Client: What chemical problem does this site on an Alcaligenaceae transcriptional repressor pose?

The target is MSAHRKLTANQQRVLEALRQGPGALSAYALLERAGFSGPSQVYRALDKLMGLGLVRRLESLNAYICCSGSGACRPTAFAICDCCGHIDEMVDGPLAQCLQCMANHLDFKLDRAVVEVHGRCSACAAPGSPGHD

The starting minibinder is GLSREDAEMFRFMYDFLFRLMRHLPPEEAERIRERLKAAKGRNLREVYKEIFKEIKENLAGRLFRGEIEEIDMFLKWLEEDFFGGSRRRRNQ

Computed backbone of the complex, before any changes:
Amino acid sequence: MSAHRKLTANQQRVLEALRQGPGALSAYALLERAGFSGPSQVYRALDKLMGLGLVRRLESLNAYICCSGSGACRPTAFAICDCCGHIDEMVDGPLAQCLQCMANHLDFKLDRAVVEVHGRCSACAAPGSPGHD
Amino acid sequence: GLSREDAEMFRFMYDFLFRLMRHLPPEEAERIRERLKAAKGRNLREVYKEIFKEIKENLAGRLFRGEIEEIDMFLKWLEEDFFGGSRRRRNQ
């Protein structure tokens, strides 16, 4: 079931801005790039989109990214390059299984999880690259 | 009377502060928590301005880049620079 067909114009503008960017965008960057006149409109749109599972906040960046999957509750790992800001979303079966096993031992119902790891992408980690070091 | 927009923005600032406190030293997080509790009956714009200015001045080295940007946006809104002193478009 796609929520995109019922989205407001402001919600669509936020999604479009996030899809065009190479990485995550802060609320301030969304305000500027999507052409909103005030910050409350951005936050209202983000709240709705996150509630629909179409957008996710990356807590370690305080920034937002489009979800690659539509609303599914799955553990997701994000690899964040601290040099260039590139972000890879990874769905990792072994990680998901590990988290589910831990939740089962706690008698905890796992609805979702987010793992954020920081490092350097292959391009920035390459010897002689501008981002190396 | 708090307008709907003002009430929403203060909620967004409150939510932001709780997220921020999760990665600050416990004594800094507790100090912010105490300032928020003591805000009852005070002008909320002044309270949040004080909090964000102090965080930016004293804790900048502990903030993520996106947190610094968001604090700057909140301060512009709290000082009404976003609508009065800025050339940014008005909220419709």

Consultant: The site mixes tyrosine rings, proline and leucines with charged and small polar side chains. A binder must cover the greasy parts while offering hydrogen bonds to polar groups it takes out of water. All structures and outcomes here are computed predictions, with no binding measurements behind them.

Client: What happens with the binder swaps F64→M, R89→Q and Q92→F?

Consultant: Only F64 touches the target, at S60. Predicted binding is unchanged. Methionine keeps that contact, and the start remains the working design, the base for further swaps.

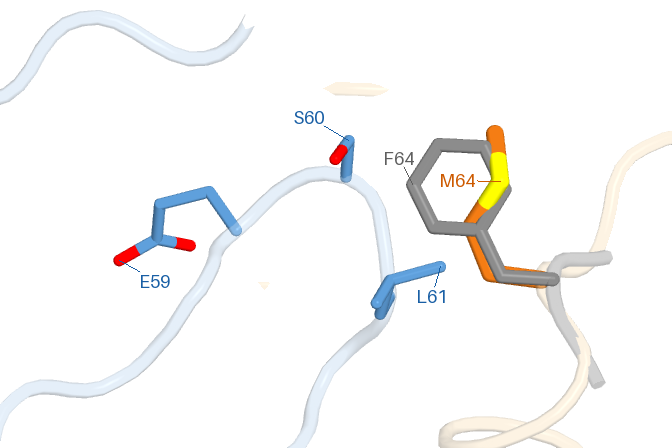
F64→M, old side chain gray and new orange, with target E59, S60 and L61 in blue. The close-ups each come from a single predicted structure, whose polar contacts are dashed; the text counts only contacts that most of the models share.

Client: And F12→Y, G41→P and E70→D?

Consultant: F12 rests against target Y43, E70 hydrogen-bonds to target Y43 and N62, and G41 has no partner. Predicted affinity increases, and this becomes the working design. Y12 also reaches target S40, while D70 keeps both partners and adds the target's Y28 backbone. The shorter acid may fit more snugly, though no swap is isolated.

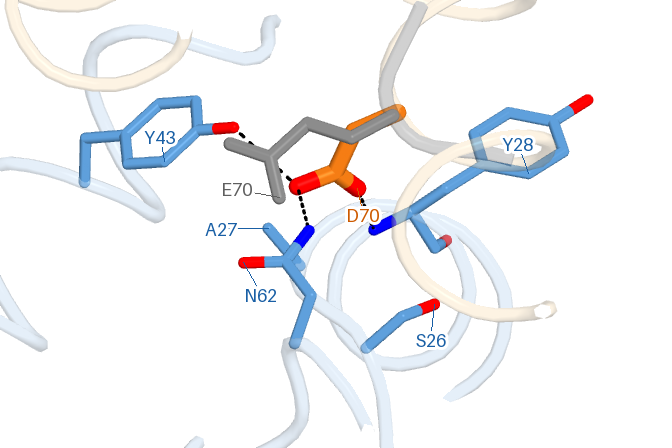
E70→D with target Y28, Y43 and N62.

Client: What about D70→E with F82→Y?

Consultant: D70 makes those bonds, and F82 touches target L31. The modelled interface deteriorates. Y82 adds target P39, but E70 bonds only to target Y43, a possible cause.

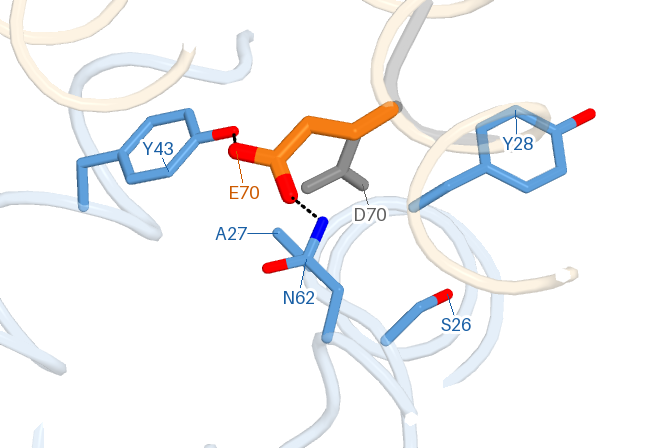
D70→E with target Y28, Y43 and N62.

Client: Y12→V and E69→A?

Consultant: Y12 covers target S40 and Y43; E69 bonds to target S26 and touches its Y28. Predicted binding is greatly reduced. Only their tyrosine contacts survive, and binder G66 loses its backbone bonds, suggesting that smaller side chains unsettle the wider fit.

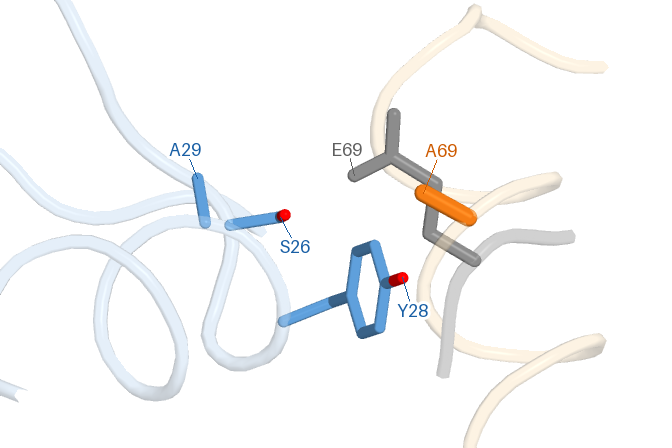
E69→A with target S26 and Y28.

Client: F16→L, R19→K and F82→Y?

Consultant: The old residues respectively graze target N62, lean on its R57 and touch its L31. This variant is predicted to bind much worse. Y82 loses contact, and K19 stays near target R57 without nestling against it, perhaps leaving repulsion uncompensated.

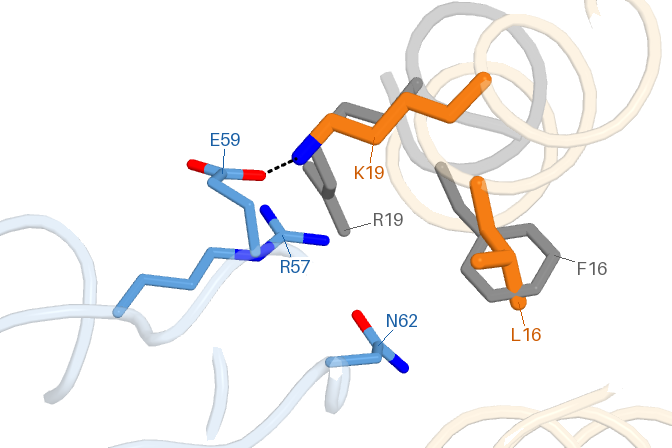
R19→K and F16→L with target R57 and N62.

Client: How do E8→D and D70→H fare?

Consultant: E8 forms a salt bridge with target R44; D70 bonds to target Y28, Y43 and N62. Predicted affinity decreases sharply. D8 keeps the bridge, but H70 retains only target Y43, so the ring probably suits this polar spot poorly.

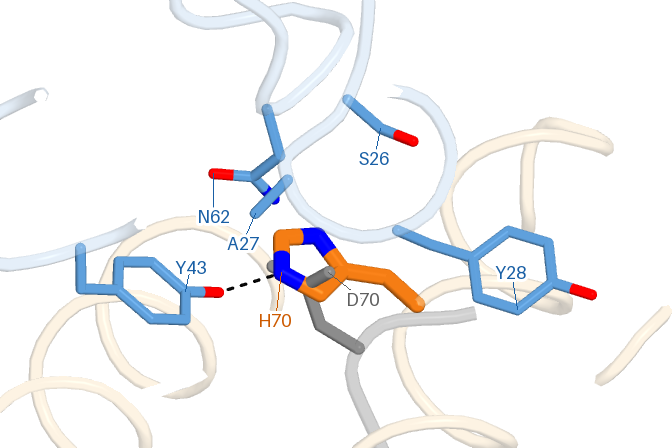
D70→H with target Y28, Y43 and N62.

Client: F64→P, E67→N and K76→H?

Consultant: F64 lies across target E59 to L61, E67 touches target N62, and K76 bonds to target Y28. The set is predicted to be harmless, but is not kept. N67 gains a bond to target N62, possibly offsetting H76's lost contact.

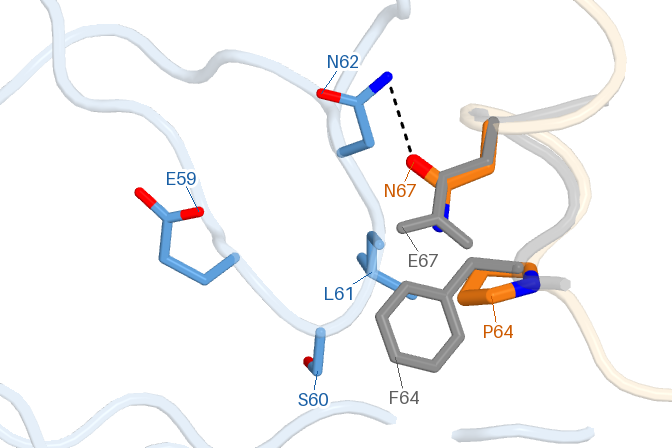
F64→P and E67→N with target S60, L61 and N62.

Client: E5→G, E8→D and F82→V?

Consultant: These positions respectively brush target S40, pair with its R44 and touch its L31. The modelled interface deteriorates greatly. The first contacts persist, but V82 no longer reaches the target. That loss, or glycine loosening the helix, may be responsible.

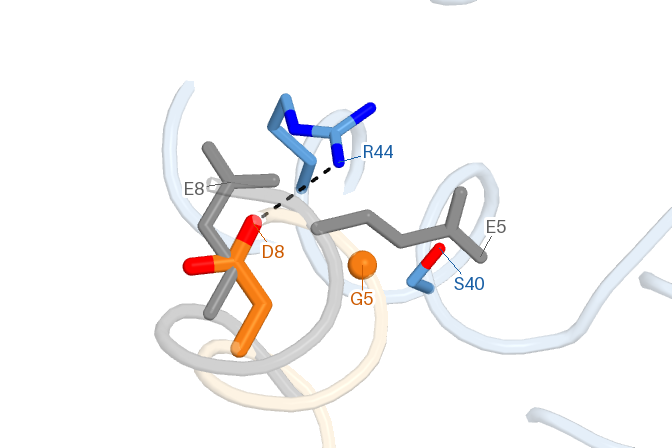
E8→D and E5→G with target S40 and R44.

Client: What of M9→F with K76→D?

Consultant: M9 sits against target P39 and S40; K76 bonds to target Y28. The pair is predicted to be harmful. F9 still meets both partners, while D76 has none. Histidine loses that contact harmlessly, so the loss alone is no explanation.

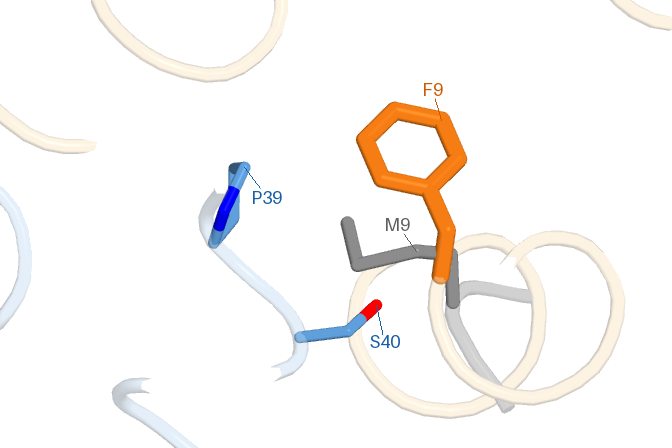
M9→F with target P39 and S40.

Client: E67→K, D70→S and K76→S?

Consultant: Between them, the old residues engage target Y28, Y43 and N62. Predicted binding is reduced. K67 shifts to target S60 and L61, S76 loses contact, and S70 bonds only to target N62. Serine probably cannot replace the carboxylate's network.

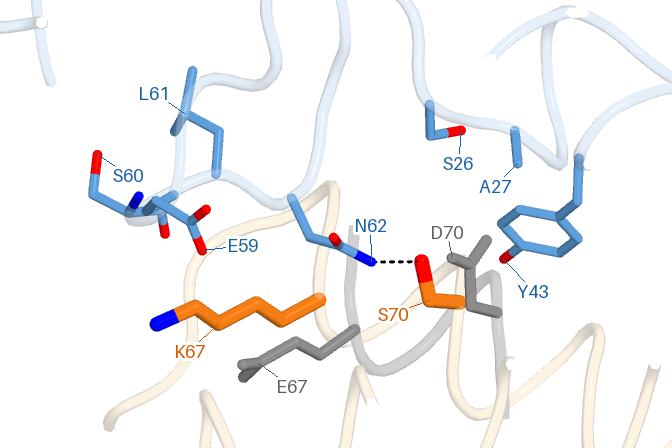
D70→S and E67→K with target S60, L61 and N62.

Client: F64→V and E67→M?

Consultant: F64 spans target E59 to L61, and E67 touches target N62. The modelled interface improves, making this the working design. V64 touches just target L61, M67 stays against target N62, and binder D70 gains a bond to the target's A27 backbone. The binder helix may seat better.

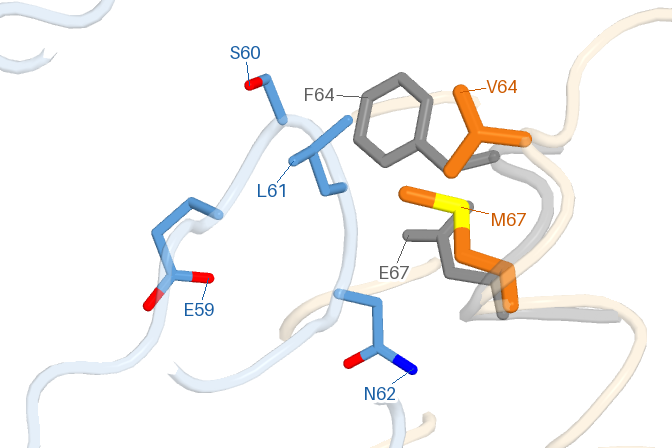
F64→V and E67→M with target L61 and N62.

Client: What about L36→A and F74→L?

Consultant: L36 has no lasting target contact; F74 rests on target Y43. Predicted binding is unchanged. L74 only skims that ring, but binder M9 now meets it, perhaps compensating.

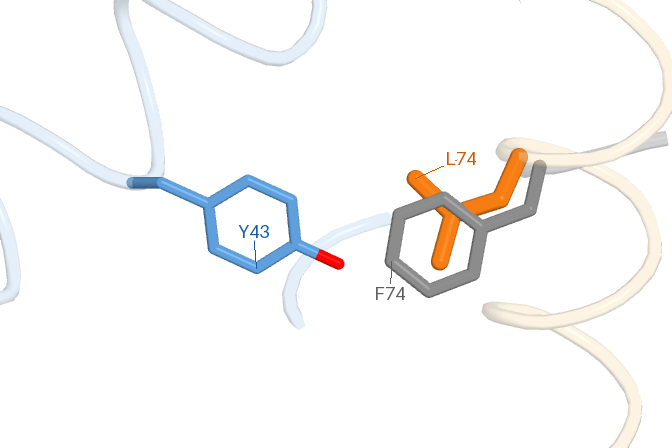
F74→L with target Y43.

Client: R19→Y, R22→S and F74→Y?

Consultant: R19 meets target R57 and N62, R22 has no partner, and F74 touches target Y43. Predicted affinity holds level. Y19 bonds to the target backbone at E59 and N62, and Y74 to target Y43. Binder M67 loses its contact, possibly cancelling those gains.

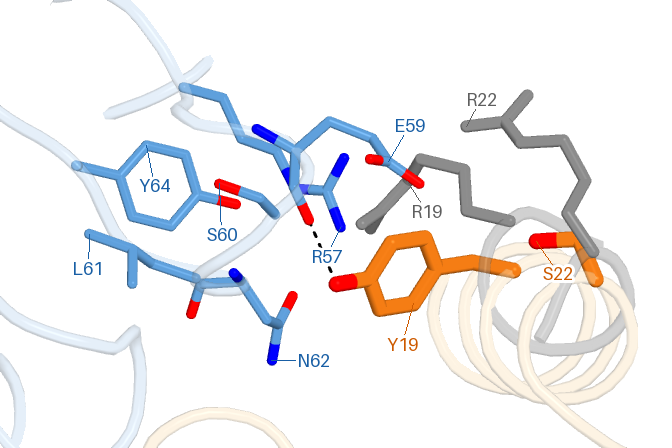
R19→Y and R22→S with target R57, E59 and N62.

Client: M9→F, Y12→F and D70→K?

Consultant: M9 and Y12 cover target P39, S40 and Y43; D70 bonds to target A27, Y28 and N62. The variant is predicted to bind far worse. Its placement is too uncertain to read contacts from, though reversing the charge at binder position 70 is a plausible cause.

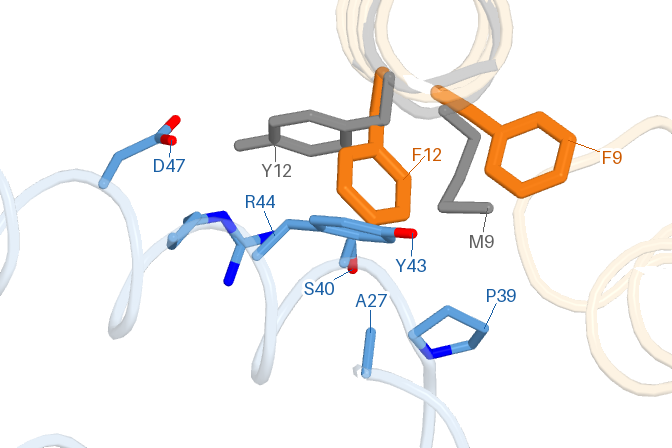
Y12→F and M9→F, overlaid on the working design's pose, with target P39, S40 and Y43.

Client: And M9→S, Y12→M and D70→E?

Consultant: The same old contacts are at stake. Predicted affinity decreases. S9 bonds to the target's S40 backbone but leaves its P39, M12 keeps only target Y43, and E70 bonds to target Y43 and N62. Thinner packing and lost bonds to target A27 and Y28 may both contribute.

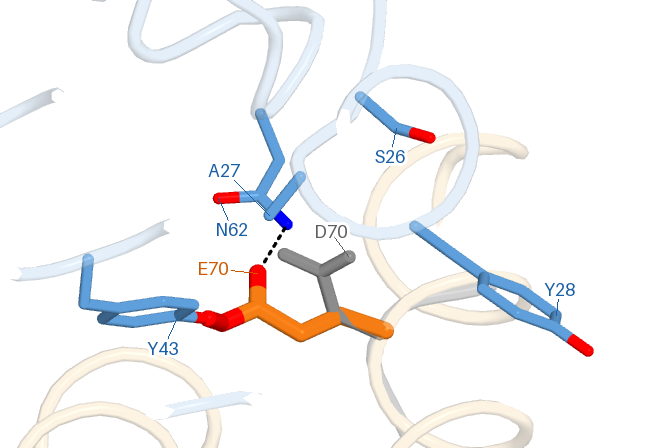
D70→E with target A27, Y28, Y43 and N62.

Client: E8→D, M9→F and M67→Y?

Consultant: The old residues meet target R44, P39, S40 and N62. The swaps are predicted to be harmless. Those partners remain, and Y67 adds bonds to target R57 and E59, while some bonds elsewhere vanish. D8 and F9 thus seem tolerable, at least in this company.

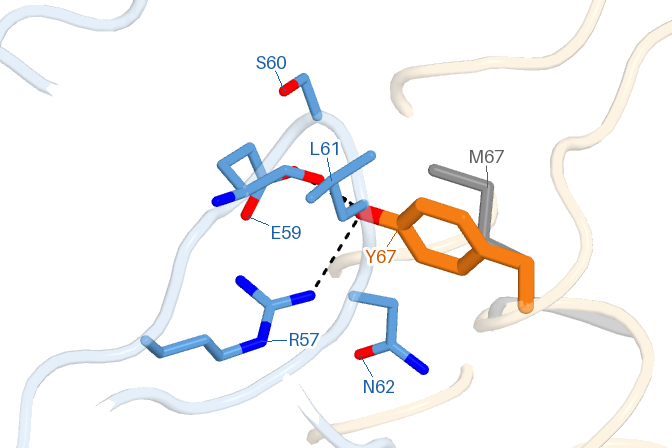
M67→Y with target R57, E59 and N62.

Client: A38→N and L75→I?

Consultant: Neither old residue steadily touches the target. Predicted binding is unchanged, presumably because their replacements also stay clear.

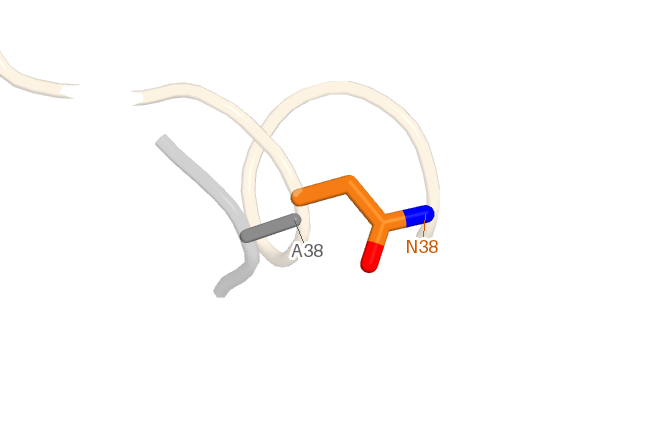
A38→N, with no target residue near enough to draw.

Client: E5→L, F16→H and D70→E?

Consultant: E5 bonds to target S40, F16 touches target N62, and D70 holds target A27, Y28 and N62. The variant is predicted to bind about equally. L5 loses the bond, H16 moves to target Y43, and E70 bonds to target Y43 and N62. New links from binder Y12 and R19 to target D47 and E59, respectively, may offset the lost backbone bonds.

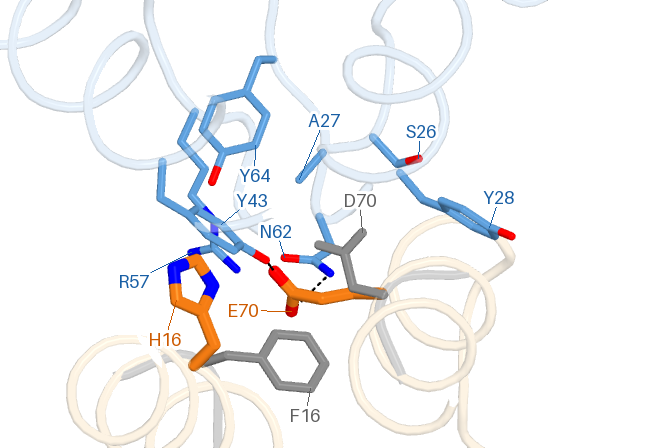
D70→E and F16→H with target Y43 and N62.

Client: Which design comes out best?

Consultant: The working design carrying F12→Y, G41→P, F64→V, E67→M and E70→D. It is predicted to bind far better than the start, with a confidently modelled interface.

Its sequence is GLSREDAEMFRYMYDFLFRLMRHLPPEEAERIRERLKAAKPRNLREVYKEIFKEIKENLAGRLVRGMIEDIDMFLKWLEEDFFGGSRRRRNQ

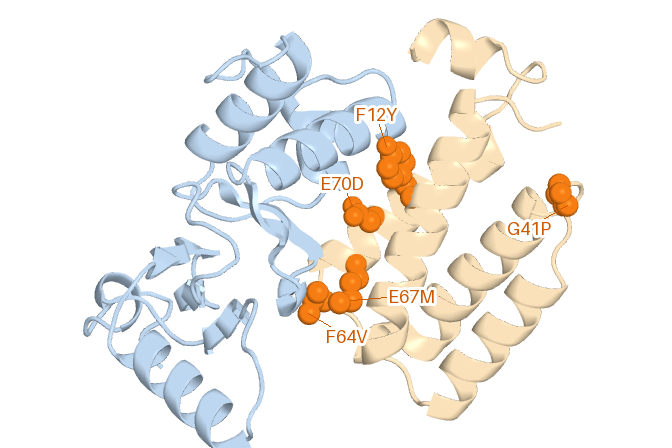
The final complex, target pale blue and binder pale orange, with side chains changed from the start as orange spheres.

Client: So what does this target want?

Consultant: The predictions favor aspartate at binder position 70, bonding to target N62 and the backbone of its A27 and Y28, beside binder E69, which bonds to target S26. They favor sizeable aromatic or greasy side chains, such as binder M9, Y12, M73 and W77, over target P39 and Y43, plus an acid at binder position 8 facing target R44. Binder positions 64 and 67 do best as valine and methionine but, like 74, accept alternatives.

They disfavor variants with histidine, serine or lysine at binder position 70, a nonaromatic residue at 12, alanine at 69, lysine at 19, or tyrosine or valine at 82. Because the swaps come in groups, each individual preference remains an inference.